Substitutions in a minibinder against a DUF3850 domain-containing protein

A tyrosine on a beta strand stood out among the lysines and arginines of the binding site on this target, a DUF3850 domain-containing protein. Its partner was a 92-residue minibinder. All structures and changes in binding described here were computed, and none was confirmed by measurement.

Target sequence, possibly one domain of the protein: MTTHYLKIDSHWYELLSDGIKTHEVRRGDRDFQKGDQIYFKVGSSERIVYRPWTITHVLHHWIGVADGYVVLSLEHPEKARREREYEARGRRNLKLRRSNAALRGVITRLRNQTGGQG

Starting binder: NLDNDLDDDIEMSLDGNKLRATFEGNTAEVTLPTPVKVKGPRFSPSGKRMVMEVEGDLSALKKPIEVNGIRIRVSKDGKLVVEPADAPDEDQ

Co-folded model of the target and the binder:
């Protein structure tokens, strides 16, 4: 996975952020791959945007695209954030189920040690 | 203005230990001894110098590397700097 630090004009970044624009055309001199992340520097800002965009597809060698250029399909950080939160929720639920299983095992062992003699 | 790559700003890519910088359609590349982690990239007001904190081994940059009009170096305070090769010396 490669991380890219790229410039973008504020106008184009607004279109990406609003979901109107979902692609970027770039020179292919940086070996863009599916799964790579892009942090954008927007306009004259001295800082990058906090959340990265994710490349979901790279179109190479398309008849309508100039030689040396590629088209990057991009996933909005908000969508990627929701996916991570869902997965994190699943991991917490699994952890809780494992803890409950461990506690039930302890209870079973304690009952067996006392022999149910009432 | 539809092509973001025409603005003559430094752009950078990092694949663990391989750093690639682009400027004005030219590329410079350095392979570091081990993977590094970049923190807090910032740009000079012109957008032509990128400065970042790095966790990792930058010993491959003990001397600046100048390739294709791009300089990759370590500043006196230990930060990674990517800039045009004709850029002024780093700020003190």
């Amino acid at each position: 996975m490669t991380t890219h630090y790229l410039k973008i004009d504020s106008h184009w970044y607004e279109l990406l952020s609003d979901g109107i624009k979902t692609h970027e055309v770039r020179r292919g001199d940086r070996d863009f791959q599916k799964g790579d992340q892009i942090y954008f520097k927007v306009g004259s800002s001295e800082r990058i945007v906090y959340r990265p965009w994710t490349i979901t597809h790279v179109l190479h060698h398309w008849i309508g695209v100039a030689d040396g250029y590629v088209v990057l399909s991009l996933e909005h950080p908000e969508k990627a954030r929701r996916e991570r939160e869902y997965e994190a929720r699943g991991r917490r639920n699994l952890k809780l189920r494992r803890s409950n299983a461990a506690l039930r095992g302890v209870i079973t062992r304690l009952r067996n040690q006392t022999g149910g003699q009432g | 203005n539809l092509d973001n790559d025409l603005d003559d700003d430094i752009e950078m890519s990092l694949d663990g230990n391989k750093l690639r910088a682009t400027f004005e359609g030219n590329t410079a590349e350095v392979t570091l001894p081990t993977p590094v982690k970049v923190k807090g990239p910032r740009f000079s007001p012109s957008g032509k110098r990128m400065v970042m904190e790095v966790e990792g081994d930058l010993s491959a940059l003990k001397k600046p590397i100048e390739v294709n009009g791009i300089r990759i170096r370590v500043s006196k305070d230990g930060k990674l700097v990517v800039e045009p090769a004709d850029a002024p010396d780093e700020d003190q």

The binder's first strand paired with the target backbone at T3 and at that tyrosine, Y5, while acidic binder residues met target K7, R26, R30 and K41. Each round altered the best design so far, called the incumbent.

Round 1 changed E to M at position 11. This first-strand glutamate had formed salt bridges with target R26 and R30, rested against L6 and hydrogen-bonded to the K7 backbone. The substitution was predicted to make a far looser binder, and the incumbent stayed. No reliable pose emerged, probably because methionine could not balance the arginines' charge.

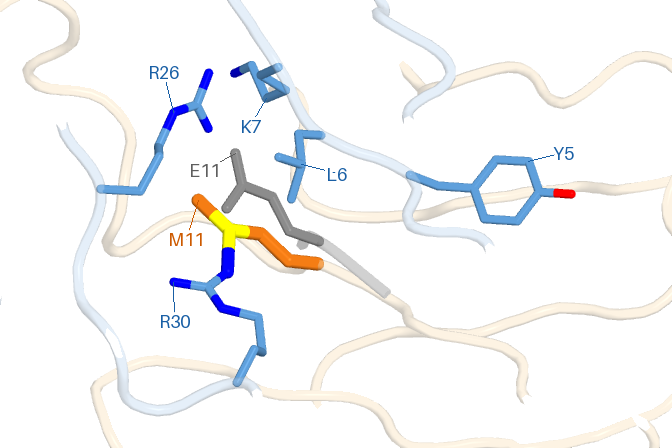
E to M at position 11, with the old side chain gray, the new one orange, and target L6, K7, R26 and R30 blue. Here and below, any dashes link polar atoms that lie close in one sampled model; only those that persist from model to model count as bonds in the text.

Round 2 combined L to A at position 14, R to S at position 20 and R to I at position 42. Binder L14 had paired backbones with target T3, R20 had reached target D29 and R30, and loop residue R42 had sat near target R47. In silico, this looked like a large downgrade. The binder could not be placed with confidence, and no single substitution could be blamed.

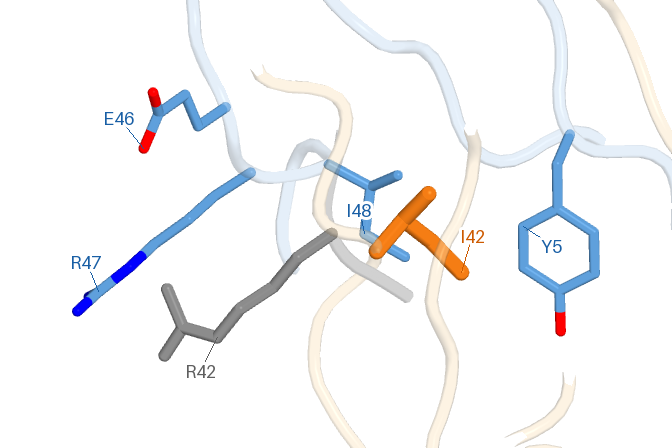
R to I at position 42, overlaid on the earlier pose, with target E46, R47 and I48.

Round 3 changed D to Q at position 5, a loop residue that had salt-bridged target R26 and R30 and hydrogen-bonded to the R27 backbone. This left the predicted hold far looser than the incumbent's. The pose became uncertain, suggesting that a longer, neutral amide was a poor replacement for the carboxylate.

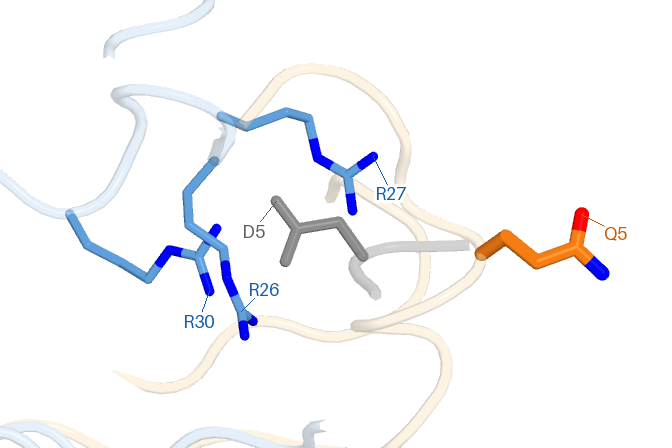
D to Q at position 5, overlaid on the earlier pose, with target R26, R27 and R30.

Round 4 changed E to P at position 11, again replacing the partner of target R26 and R30. The binder was expected to be much looser and had no dependable pose. Proline removed the charge and, lacking a backbone NH, may also have disturbed the strand.

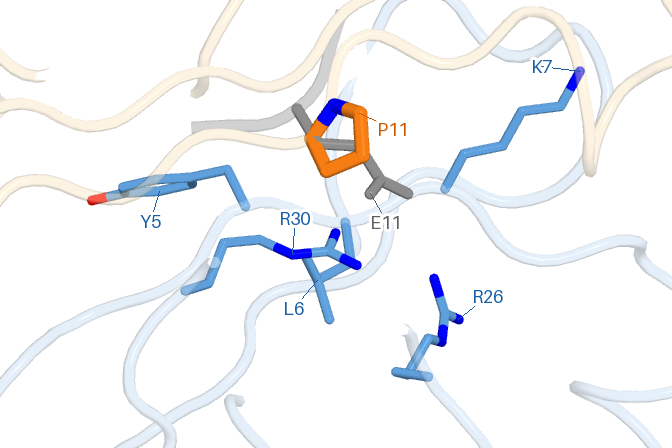
E to P at position 11, overlaid on the earlier pose, with target K7, R26 and R30.

Round 5 changed D to E at position 15, where the first strand had leaned on target T2. Checked computationally, it looked like a steep downgrade. The binder adopted a different pose, with E15 hydrogen-bonding to target S45 and lying against R47. Since the charge was unchanged, side-chain length presumably mattered.

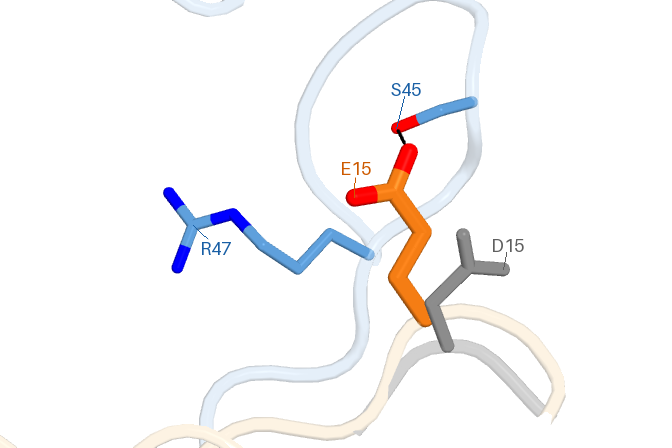
D to E at position 15, with the old binder overlaid on the new pose beside target S45 and R47.

Round 6 combined L to E at position 2, D to I at position 9 and E to Q at position 11. Binder L2 had grazed target W12, D9 had salt-bridged target K7 and K41, and E11 had engaged the arginine pair. The modelled hold was left far looser, with no trustworthy pose. Losing both acids was a plausible cause, though neither loss was isolated.

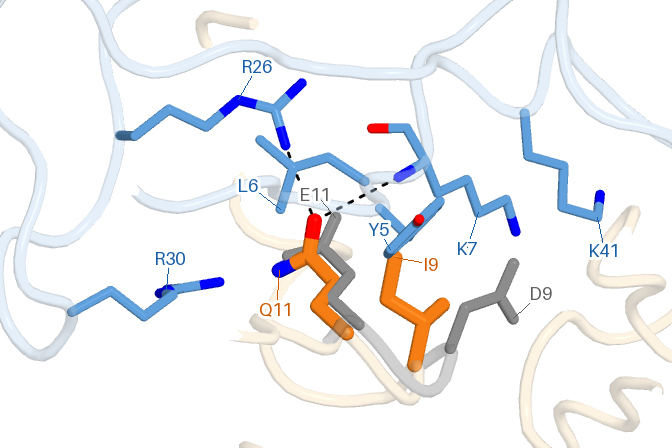
E to Q at position 11 and D to I at position 9, with target K7, R26, R30 and K41.

Round 7 changed L to M at position 6, D to G at position 9 and S to E at position 44, all in loops. Binder L6 and S44 had brushed target R27 and E46 respectively, while D9 had held the two lysines. The prediction was a much looser binder. The pose shifted, leaving G9 faintly touching target R51, E78 and R81. Binder D7 lost its salt bridge to target K7, P41 left target I48, and F43 lost its backbone bond to target E46. The missing acid may have helped anchor the original pose.

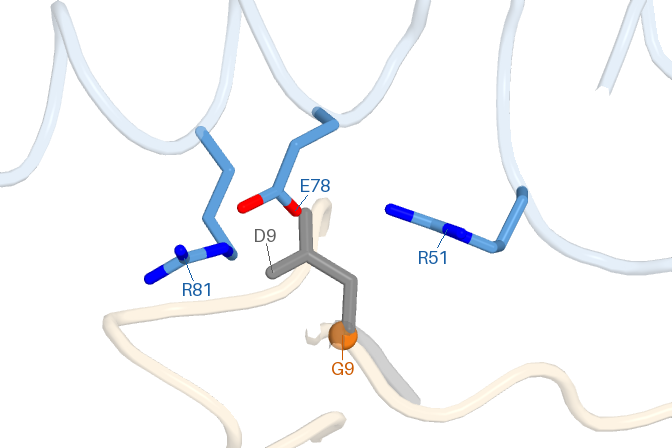
D to G at position 9, with the old binder overlaid on the new pose beside target R51, E78 and R81.

Round 8 combined N to Q at position 4, D to Q at position 15 and T to S at position 22. The old residues had rested on target R26, T2 and R30 respectively. In silico, the set looked like a major downgrade. No convincing pose remained to explain why such modest changes cost so much.

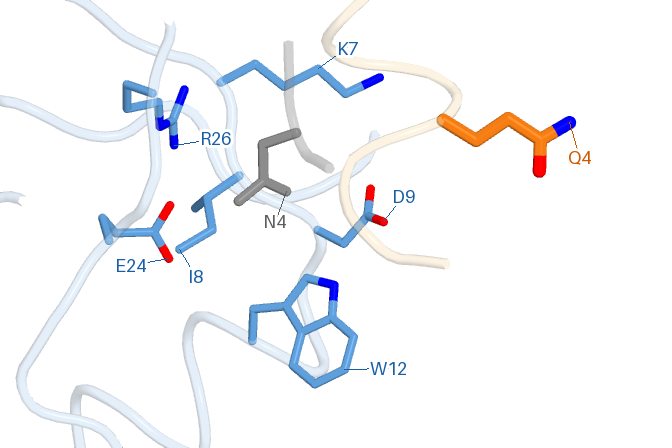
N to Q at position 4, overlaid on the earlier pose, with target I8, E24 and R26.

Round 9 changed G to A at position 40, a loop residue without a steady target contact. This left the predicted hold tighter, and the variant became the incumbent. A40 made no steady contact either, but binder M50 now met target Y5, while D5 let go of target R27 and D7 stopped packing against target K7. Alanine may have stiffened the loop; the contacts alone did not explain the gain.

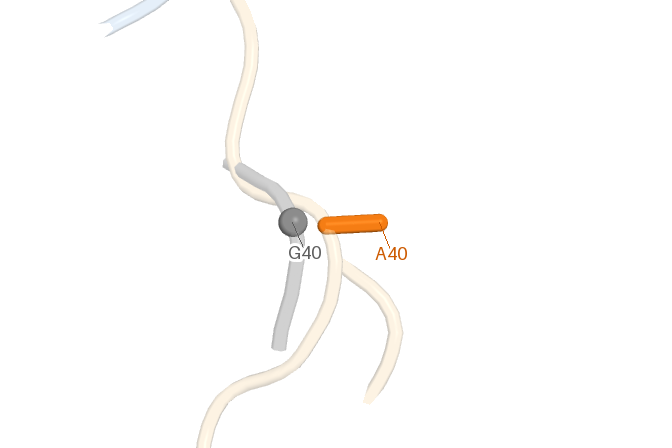
G to A at position 40, with no target residue close enough to draw.

Round 10 combined L to A at position 2, L to H at position 14 and P to L at position 41. Binder L2 had lacked a stable contact, L14 had paired with target T3, and loop residue P41 had covered target Y5 and I48. The binder was predicted to be far looser than the incumbent. H14 added a hydrogen bond to target Y5 and L41 kept proline's partners, but binder S13 lost its hydrogen bond to target H4 and M50 left the tyrosine. The new contacts apparently did not repay the disruption.

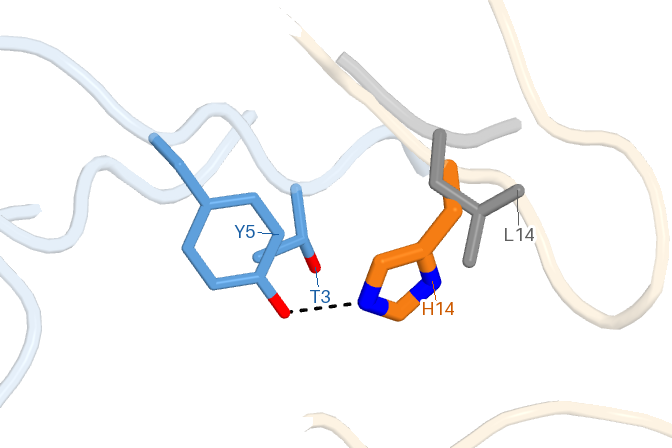
L to H at position 14, with target T3 and Y5.

Round 11 changed D to N at position 3, a loop residue that had salt-bridged target K21 while lying near the like-charged target E24. By computation, this looked like a large downgrade. No reliable pose was found, so the attraction had perhaps outweighed the repulsion.

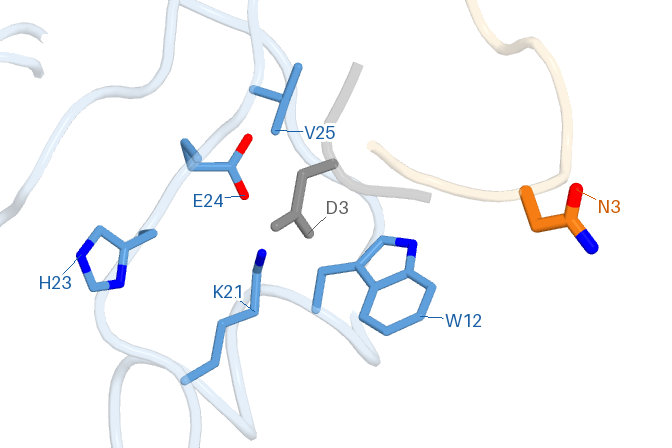
D to N at position 3, overlaid on the earlier pose, with target K21 and E24.

Round 12 changed E to K at position 11, M to V at position 12 and F to K at position 43. Binder E11 had bridged the arginines, M12 had paired with and lain against target Y5, and F43 had touched target K41 and bonded to the E46 backbone. The computed hold was left much looser, and the pose was unresolved. New lysines facing a basic surface probably contributed.

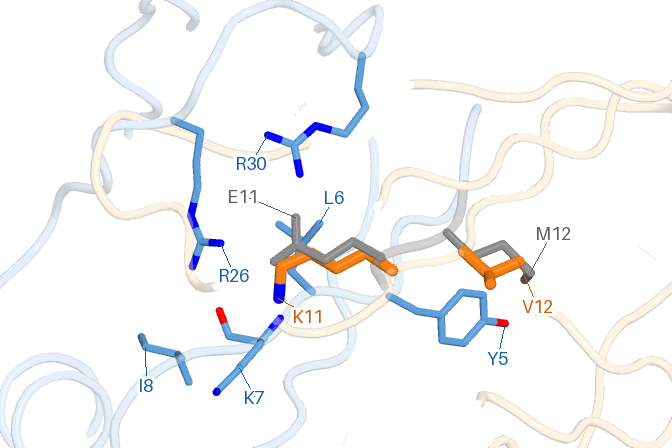
E to K at position 11 and M to V at position 12, overlaid on the earlier pose, with target Y5, R26 and R30.

Round 13 combined T to N at position 27, P to M at position 41 and P to K at position 45. Binder T27, on the third strand, had skimmed target D29, P41 had covered target Y5 and I48, and loop residue P45 had grazed target E46. The prediction was a tighter binder, and all three substitutions were carried forward. M41 kept target Y5 and made a backbone hydrogen bond to target Y50, while binder F43 settled against target E46 and M50 left the tyrosine. N27 and K45 touched only lightly. A better-seated loop was a possible reason, but no substitution could be credited alone.

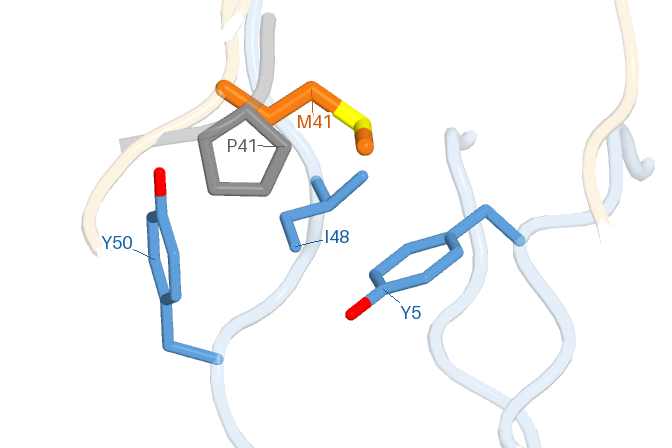
P to M at position 41, with target Y5, I48 and Y50.

Round 14 changed S to Q at position 13, F to E at position 43 and S to R at position 44. Binder S13 had hydrogen-bonded to target H4, F43 had nestled among target K41, E46 and I48, and S44 had brushed target E46. In silico, this looked like a severe downgrade. E43 gained salt bridges to target K7 and K41, but the pose shifted and the backbone bond to target E46 vanished, as did the bond from binder E11 to target K7. Added charge pairs seemingly could not replace the earlier fit.

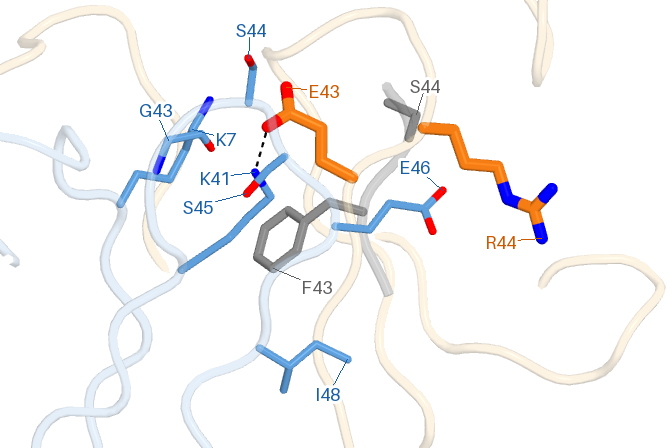
F to E at position 43 and S to R at position 44, with target K7, K41, E46 and I48.

Round 15 combined D to E at position 9, L to H at position 14 and M to P at position 41. Binder D9 had bridged target K7 and K41, L14 had paired with target T3, and M41 had contacted target Y5 and Y50. The predicted hold was left tighter, making this the incumbent. E9 still touched target K7 but salt-bridged only K41, and H14 kept the backbone pairing. P41 took over target I48 from binder F43, and M50 returned to target Y5, which may have helped. Histidine had also appeared in round 10, so it could not by itself explain both outcomes.

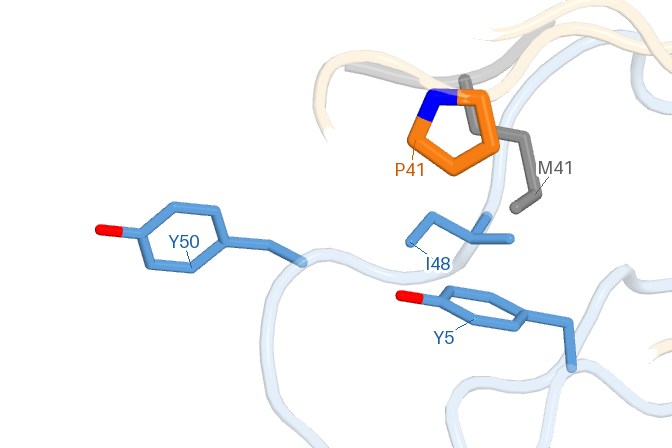
M to P at position 41, with target Y5, I48 and Y50.

Round 16 changed R to D at position 42. The arginine had salt-bridged target E46 while lying against the like-charged target R47. The binder was predicted to be looser, and the incumbent stayed. D42 found no steady partner, binder F43 lost its contacts with target E46, and N27 lost a hydrogen bond to target D29. Repulsion from target E46 may have displaced the loop.

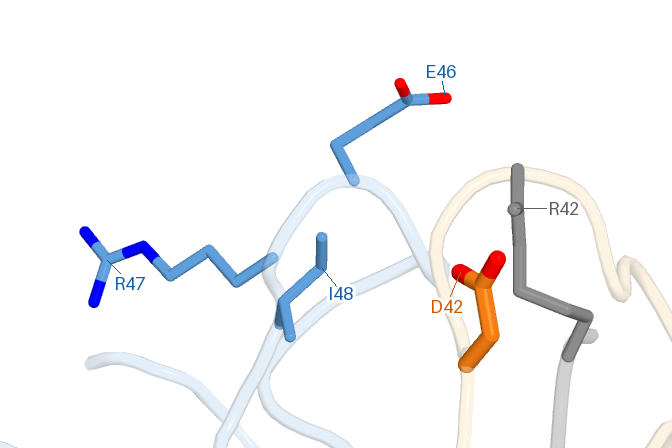
R to D at position 42, with target E46, R47 and I48.

The best design came from round 15 and was predicted to bind far better than the start, with a confidently modelled interface. It carried D to E at position 9, L to H at position 14, T to N at position 27, G to A at position 40 and P to K at position 45.

Final binder: NLDNDLDDEIEMSHDGNKLRATFEGNNAEVTLPTPVKVKAPRFSKSGKRMVMEVEGDLSALKKPIEVNGIRIRVSKDGKLVVEPADAPDEDQ

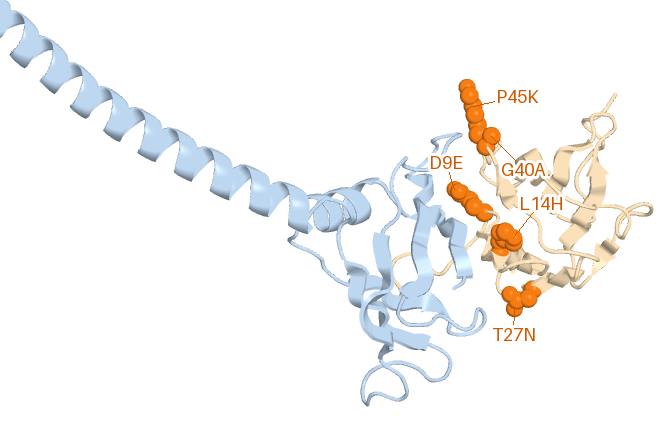
The final complex, with the target pale blue, the binder pale orange and side chains that differ from the start as orange spheres.

The predictions favored a binder whose backbone at positions 12 and 14 paired with target Y5 and T3, and whose acids faced the target's basic residues. The best-supported was glutamate at position 11, against target R26 and R30. They also favored aspartate at positions 3, 5 and 15 and, on evidence from combined substitutions only, either acid at position 9. Nonpolar binder residues M12, V38, P41 and M50 surrounded target Y5, with alanine preferred over glycine at position 40, while R42 and F43 held the target loop at E46. The changes to avoid, by these predictions, were neutralizing or reversing the interface acids, lengthening position 15, putting an acid at position 42, and trading backbone hydrogen bonds for extra salt bridges.